# Side-chain requirements of a nanobody directed at a HopJ type III effector protein

A surface that mixes carboxylates with exposed hydrocarbon poses two chemical problems at once. A binder must cover the nonpolar groups closely, yet supply partners for any polar groups it removes from water. The site considered here, formed by helices and loops of a HopJ type III effector protein from Marinobacter, is such a surface, and the binder is a nanobody (VHH). All structures and binding effects described are computed, not measured in the laboratory.

Target sequence: MNVNDALRIHLASLDGGHGDFGDTLALVERHFTYQPTGFHNGPEFNAAGENMGSCKVFGIAQYCSLNEADTLKLFAQHYQQVLDNPADESHANIRQFISTGWSGIRFENAPLRLRETPPEPDTREGTHS

Starting nanobody: DVQLVESGGGLVQAGGSLRLSCAASGFTGLVLGIYWGRQAPGKGREWVSGILGKLGIKAYAKSVKGRFTISRDNAKNTLYLQMNNLKPEDTALYYCARLVSGGGIKRYWGQGTQVTVSS

Computed backbone of the complex, before any changes:
């Protein structure tokens, strides 16, 4: 299954009230090698290795060309915490993305490198002629 | 200078309605959110309803969801709170606030407007 299809299935699960942020991170790790990088989110800068969860979400969402609304869903319970606590300062990268969206995101380097698709050779050993 | 000025508070009977307004002026920088909070006598501040960021995502505390409606008029730089089916426990000083970004998060408060709900 390609990453775009897997991501759409995951989004549908989140829309149904299933899955969580751990599932988003697992999806990223299944399809990509993470490459820590600095990134901007509006007026804020995140150093390489900081806020790795946000870096991964923005990375896969950008790779798959998600709109801003679907990107926010990938934060799962953390996005809900922002919605439930509009006056808090927690989850700053989520709050910042709500304000500036994709126009505010700029990576210093590529945060994700697509994993080599494992060879899918015919593994049925009894089919030798 | 930055200003947030609330109005529309008053005394109302339980089950009644009030509409609060908050006029904002003098703000620069990126607005992360605008919201209504309240402080009942002898209690800490709590948030009531907010509008998050440029996307305009509306949020409500569980205690007011379905009864209160937040809105804004960008042309007038004004935030509103329509409060319906008011209860005595809604009695509080209501204030508006702004979260602003630019090298860190800053929070600004208005002075508030009193809402008193008689039983």
């Amino acid at each position: 299954m390609n990453v775009n299809d897997a991501l759409r299935i995951h989004l549908a699960s989140l829309d149904g009230g299933h899955g969580d942020f751990g599932d988003t991170l697992a999806l990223v790790e299944r399809h990509f090698t993470y490459q820590p990088t600095g990134f901007h989110n509006g007026p804020e800068f995140n150093a390489a290795g900081e806020n790795m969860g946000s870096c991964k979400v923005f990375g896969i969402a950008q790779y798959c060309s998600l709109n801003e609304a679907d990107t926010l869903k990938l934060f799962a319970q953390h996005y809900q915490q922002v919605l439930d606590n509009p006056a808090d300062e927690s989850h700053a990268n989520i709050r910042q993305f709500i304000s500036t969206g994709w126009s505010g995101i700029r990576f210093e380097n590529a945060p994700l490198r697509l994993r080599e698709t494992p060879p899918e050779p015919d593994t049925r050993e009894g089919t030798h002629s | 200078d930055v200003q947030l000025v609330e109005s529309g508070g008053g005394l109302v009977q339980a089950g009644g309605s009030l509409r609060l307004s908050c006029a904002a002026s003098g703000f620069t920088g990126l607005v992360l959110g605008i919201y209504w909070g309240r402080q009942a006598p002898g209690k800490g501040r709590e948030w009531v309803s907010g509008i998050l960021g440029k996307l305009g995502i509306k949020a409500y505390a569980k205690s007011v969801k379905g009864r209160f409606t937040i809105s804004r008029d960008n042309a007038k730089n004004t935030l509103y709170l329509q409060m319906n089916n008011l209860k005595p426990e809604d009695t509080a000083l209501y204030y508006c606030a702004r979260l602003v970004s630019g090298g860190g998060i800053k929070r600004y408060w208005g002075q508030g407007t009193q809402v008193t709900v008689s039983s």

Numbering runs sequentially along each chain and follows no antibody convention. Each step makes one change to the parent, the best nanobody up to that point.

Step 1. Gly104→Arg adds a long cationic side chain in CDR3, where the glycine backbone hydrogen-bonds to target Glu44. Against the parent, predicted binding is weaker. No reliable pose emerges. Although arginine could in principle pair with the glutamate, the loop may depend on glycine's small size or conformational freedom.

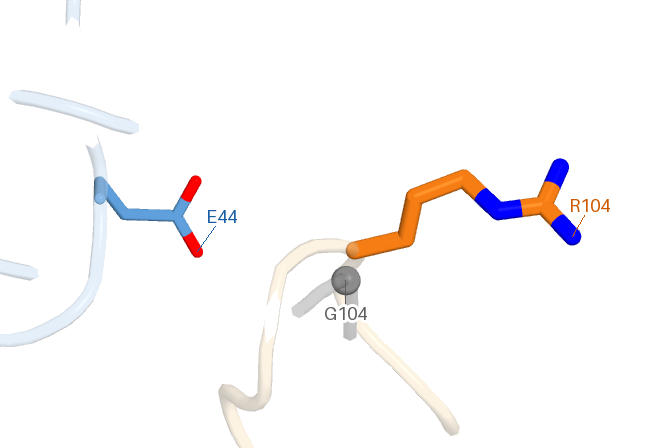
Gly104→Arg beside target Glu44, with the old side chain gray, the new one orange and target residues blue. Here and below, any dashes link polar atoms that lie close in one sampled model; some don't hold up in repeat predictions, and the text doesn't count them.

Step 2. Gly103→Leu alters the adjacent glycine, whose backbone also bonds to target Glu44. Modelling indicates that the change weakens the interface, and it leaves the binder's placement uncertain. Both results suggest that side chains here hinder the main chain's approach to the carboxylate.

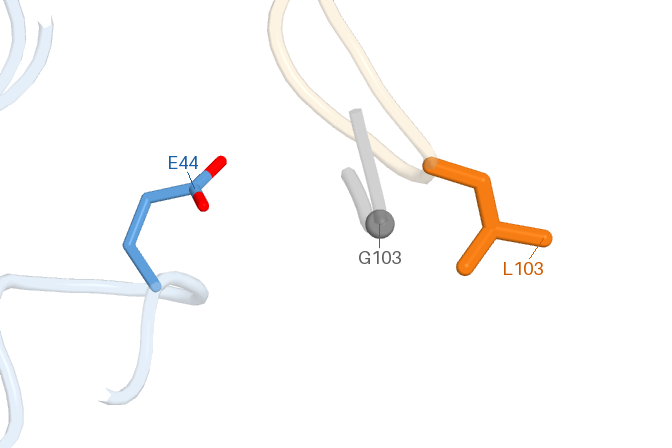
Gly103→Leu beside target Glu44.

Step 3. Tyr35→Ile replaces a CDR1 aromatic residue that rests against target Ala87. The predicted affinity trails that of the parent. The new contacts cannot be assigned, but a shorter, branched side chain plausibly fails to cover the alanine as the ring does.

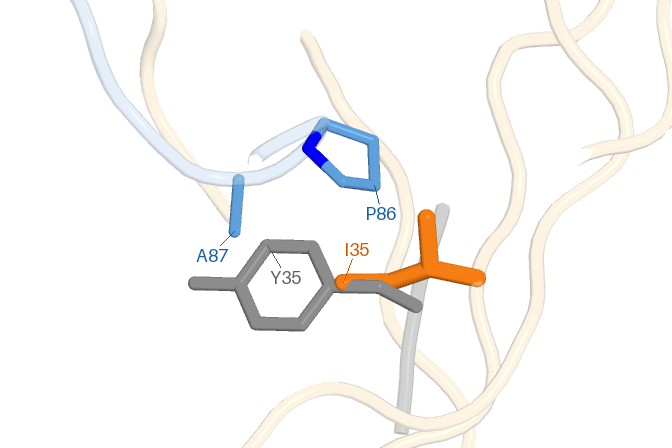
Tyr35→Ile with target Pro86 and Ala87.

Step 4. Arg107→Asp reverses the charge of a CDR3 residue that hydrogen-bonds to the backbone of target Ala87 and lies against target Glu89 in a salt bridge. Following this change, the nanobody is expected to bind more weakly. Its pose is unresolved; aspartate presumably forfeits both polar interactions and may repel the glutamate.

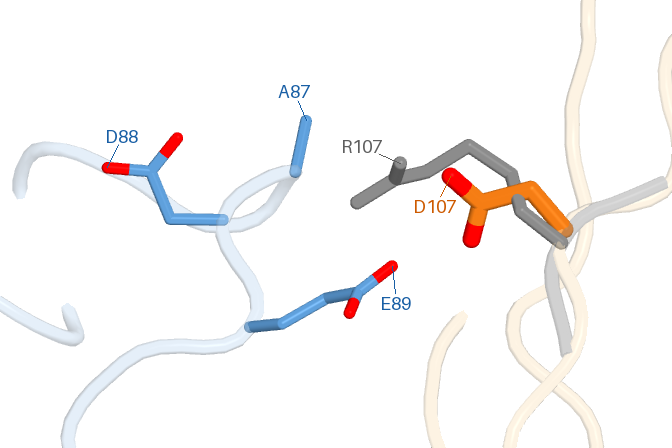
Arg107→Asp superposed on the parent's pose, with target Ala87, Asp88 and Glu89.

Step 5. Leu55→Arg puts a charge in CDR2, where leucine contacts target Ile98. Predicted binding rises, and the variant becomes the parent. Arg55 lies against Glu68 on a target helix and forms a salt bridge with it. This pairing apparently outweighs the loss of the leucine contact and of two others: the hydrogen bond from binder Trp47 to the backbone of target Asp84, and the packing of binder Lys54 against target Ser99.

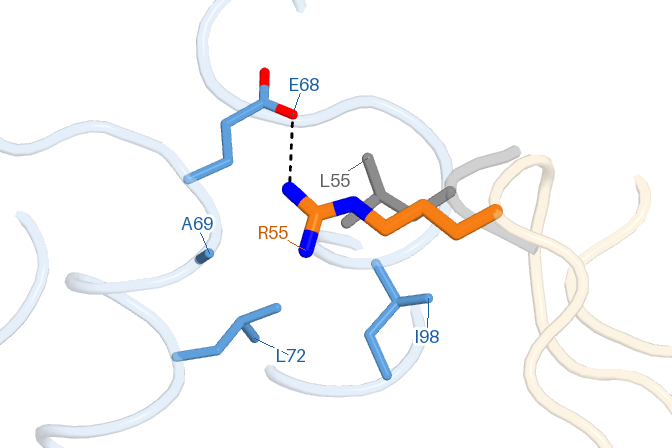
Leu55→Arg with target Glu68, Ala69, Leu72 and Ile98.

Step 6. Arg107→Ser substitutes a small, neutral residue for the arginine that links target Ala87 and Glu89. With this change, computed binding weakens greatly, and no dependable complex is obtained. Since serine is uncharged, repulsion alone seems unable to account for this position's sensitivity.

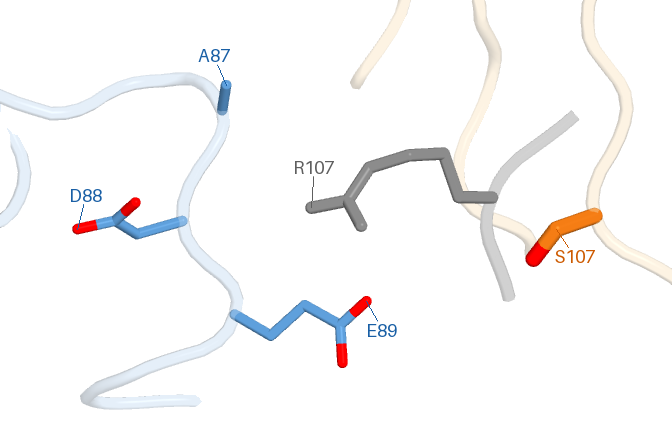
Arg107→Ser superposed on the parent's pose, with target Ala87, Asp88 and Glu89.

Step 7. Arg55→Ile exchanges the partner of target Glu68 for an aliphatic residue. Relative to the parent, modelled binding is weaker. Ile55 touches target Ile98, as leucine did, but cannot form a salt bridge. The comparison of all three residues points to charge pairing as arginine's advantage.

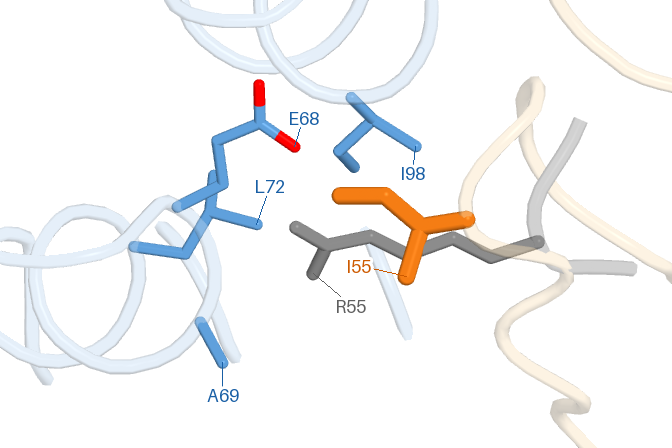
Arg55→Ile with target Glu68, Ala69, Leu72 and Ile98.

Step 8. Ser101→Leu replaces a CDR3 serine that hydrogen-bonds to target Glu44 and Gln96. The calculation indicates a much weaker interface, with no well-defined geometry. Leucine lacks a hydroxyl and is probably too bulky for this polar spot.

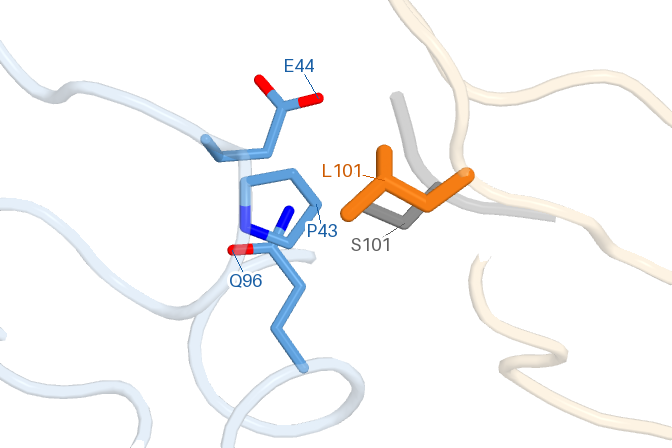
Ser101→Leu with target Pro43, Glu44 and Gln96.

Step 9. Arg107→Phe places an aromatic ring where arginine engages target Ala87 and Glu89. The computed affinity falls far short of the parent's. The binder cannot be positioned with confidence, and bulk appears to be no substitute for charge and hydrogen-bond donors.

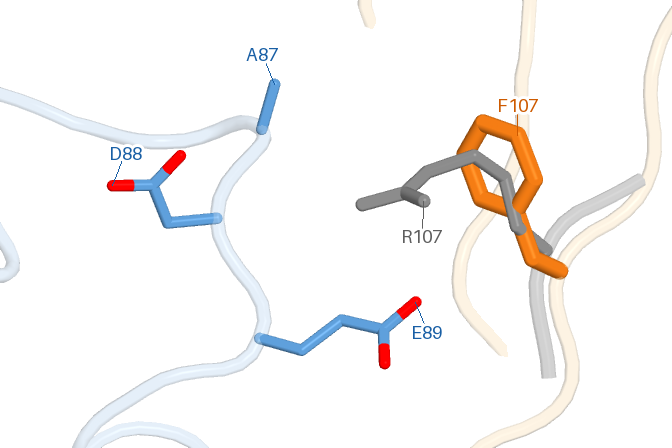
Arg107→Phe superposed on the parent's pose, with target Ala87, Asp88 and Glu89.

Step 10. Leu30→Ile moves the branch point of a CDR1 side chain that, in the parent, touches target Ser99 and Thr100. Following the change, the nanobody is predicted to bind much more strongly, and Ile30 is carried forward with Arg55. The isoleucine sits against target Pro43 and Thr100. Elsewhere in the binder, Lys54 regains target Ser99 and Arg55 adds contact with target Ile98, while Ser101 loses its hydrogen bond to target Glu44. The benefit may therefore come from a reseating of several loops as well as from local fit.

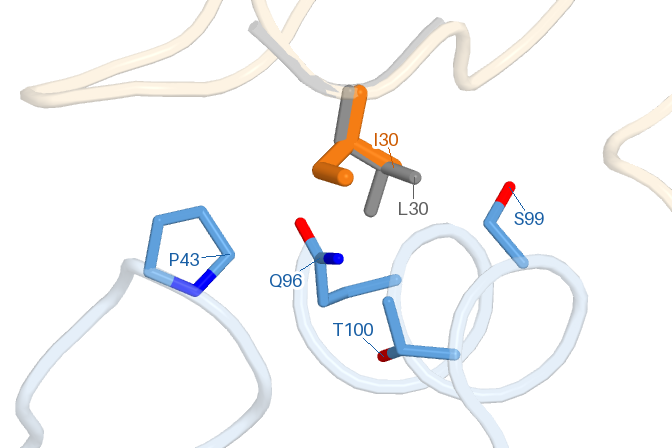
Leu30→Ile with target Pro43, Gln96, Ser99 and Thr100.

Step 11. Arg107→Met offers a long, flexible, uncharged chain in place of the arginine bonded to target Ala87 and Glu89. Modelled binding drops sharply, and the pose is indeterminate. Methionine resembles arginine's aliphatic stem, so the missing guanidinium group is the likely cause.

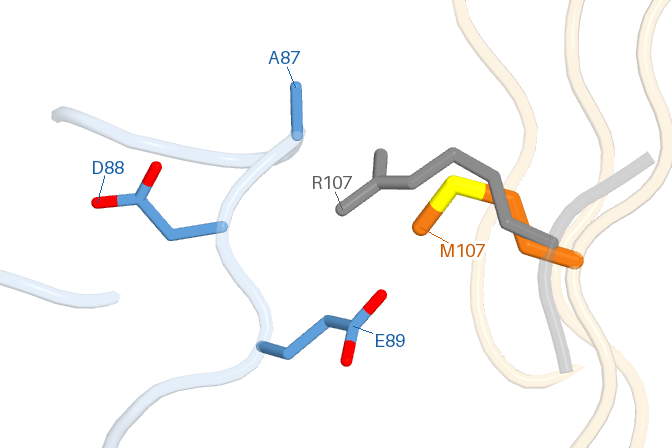
Arg107→Met superposed on the parent's pose, with target Ala87, Asp88 and Glu89.

Step 12. Arg107→Gly removes the side chain that reaches target Ala87 and Glu89. With glycine, predicted binding weakens severely, and no trustworthy arrangement is found. Added flexibility may contribute, but the simplest explanation for every replacement here is the loss of arginine's polar interactions.

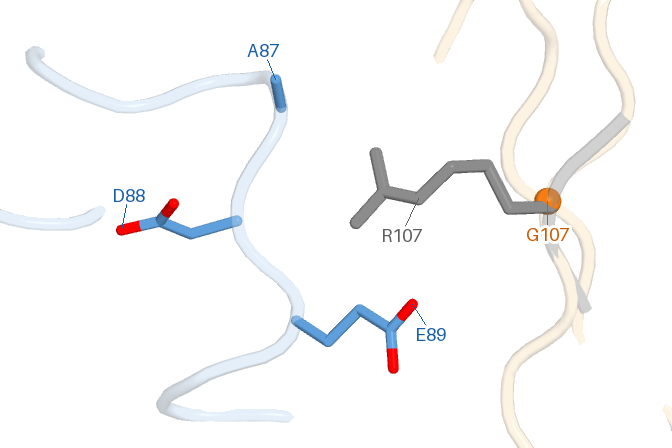
Arg107→Gly superposed on the parent's pose, with target Ala87, Asp88 and Glu89.

Step 13. Leu99→Met varies a CDR3 residue that lies against target Ala87. Compared with the parent, predicted binding is about equivalent, and leucine is retained. Methionine makes only glancing contact with target Pro86, Ala87 and Asp88. Its similar volume and nonpolar character probably let it fill much the same space.

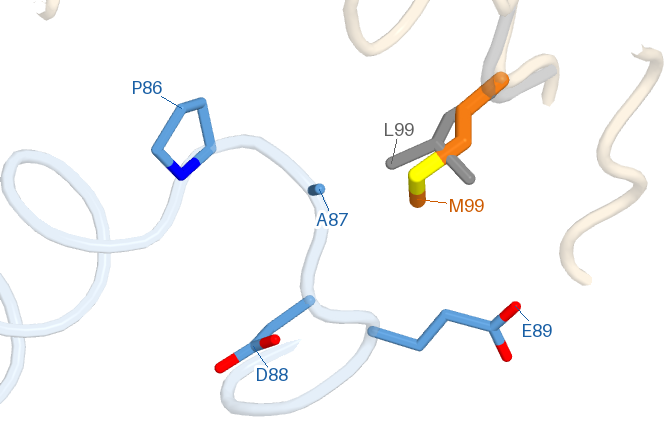
Leu99→Met with target Pro86, Ala87, Asp88 and Glu89.

Step 14. Val31→Leu lengthens a CDR1 residue whose backbone hydrogen-bonds to target Ser99. According to the model, the interface is greatly weakened, and the binding mode is unclear. A backbone contact does not by itself explain this side-chain preference; valine's β-branching may help to shape the loop.

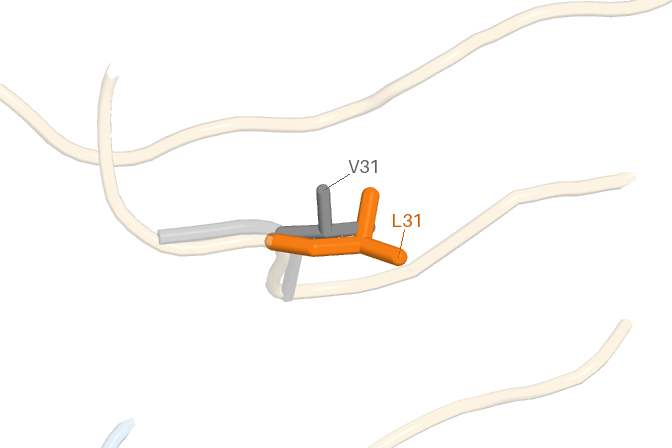
Val31→Leu superposed on the parent's pose, with no target residues drawn.

Step 15. Leu99→Arg introduces a charge where leucine meets target Ala87. The expected affinity lies far below that of the parent, with no credible pose. Given that methionine is tolerated, the position seems to require a moderately sized nonpolar group, despite the acidic target residues nearby.

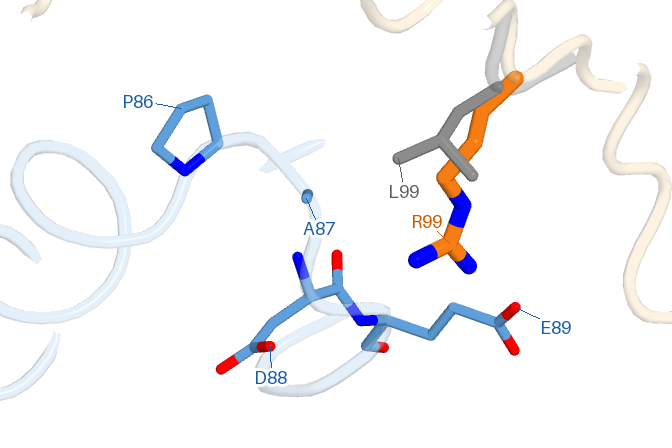
Leu99→Arg superposed on the parent's pose, with target Pro86, Ala87, Asp88 and Glu89.

Step 16. Ser101→Leu recurs in the Ile30 parent, where the serine hydrogen-bonds only to target Gln96. After this change, the nanobody is again predicted to bind far more weakly, and its contacts cannot be established. The preference for a small polar residue thus appears to persist without the bond to target Glu44.

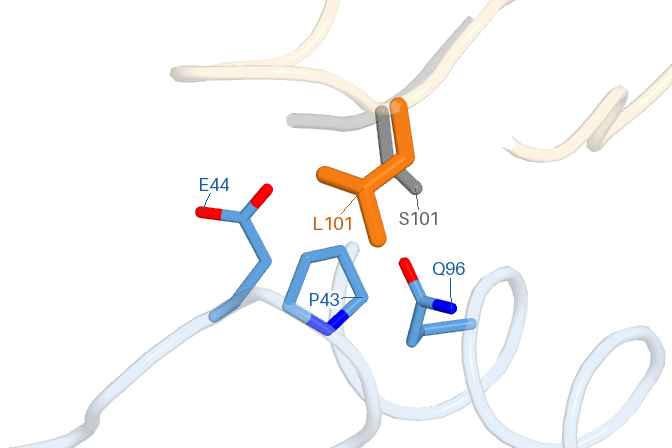
Ser101→Leu superposed on the parent's pose, with target Pro43, Glu44 and Gln96.

Step 17. Ile57→Trp enlarges a CDR2 side chain in contact with target Leu83. Computed binding drops steeply, and the complex is poorly defined. The neighbouring target surface is hydrophobic, but it probably lacks room for a rigid indole.

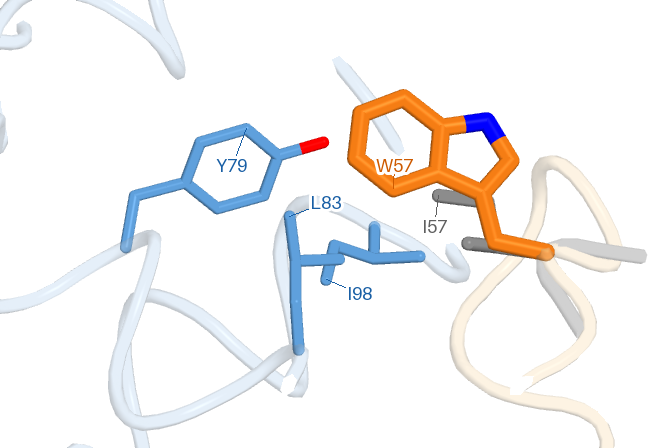
Ile57→Trp superposed on the parent's pose, with target Tyr79, Leu83 and Ile98.

Step 18. Gly33→Ala adds a methyl group at a CDR1 position with no persistent target contact. With alanine, predicted binding improves greatly, and the change is kept. Ala33 only grazes target Pro86, too little to explain so large an effect. The methyl may instead restrain the backbone or improve packing within the nanobody.

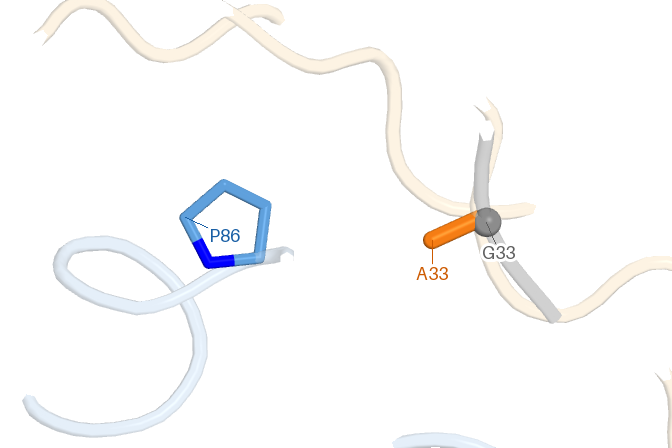
Gly33→Ala beside target Pro86.

The best design of the series carries Leu30→Ile/Gly33→Ala/Leu55→Arg. Its interface is modelled with confidence, and its predicted binding is far stronger than that of the starting nanobody.

Final nanobody: DVQLVESGGGLVQAGGSLRLSCAASGFTGIVLAIYWGRQAPGKGREWVSGILGKRGIKAYAKSVKGRFTISRDNAKNTLYLQMNNLKPEDTALYYCARLVSGGGIKRYWGQGTQVTVSS

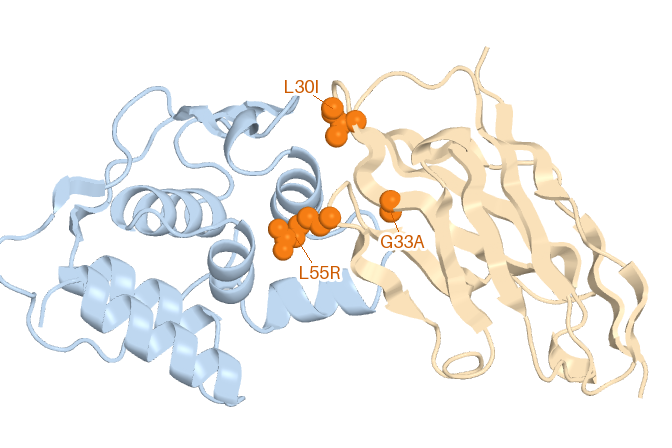
The whole final complex, with the target pale blue, the binder pale orange and the side chains that differ from the start as orange spheres.

For this target, the predictions favor a specific partner for each of three glutamates. Binder Arg107 pairs with target Glu89 and bonds to the backbone of target Ala87, and none of the replacements examined matches it. Binder Arg55 pairs with target Glu68 and outperforms leucine and isoleucine. Target Glu44 is met by main chain, from binder Gly102, Gly103 and Gly104 in the final model, while the small polar Ser101 beside them bonds to target Gln96.

At the nonpolar contacts, the predictions favor exact shape. The preferred binder residues are isoleucine at position 30 against target Pro43 and Thr100, valine at 31, alanine at 33 near target Pro86, and tyrosine at 35 with leucine or methionine at 99 beside target Ala87. Binder Ile57 covers target Leu83, and Trp47, Leu52 and Ala59 of the binder gather around target Pro86, although these last three are untested. The changes to avoid, on the computed evidence, are loss of either interface arginine, bulky side chains at binder positions 101, 103 and 104, arginine at 99, isoleucine at 35, and enlargement to leucine at 31 or tryptophan at 57.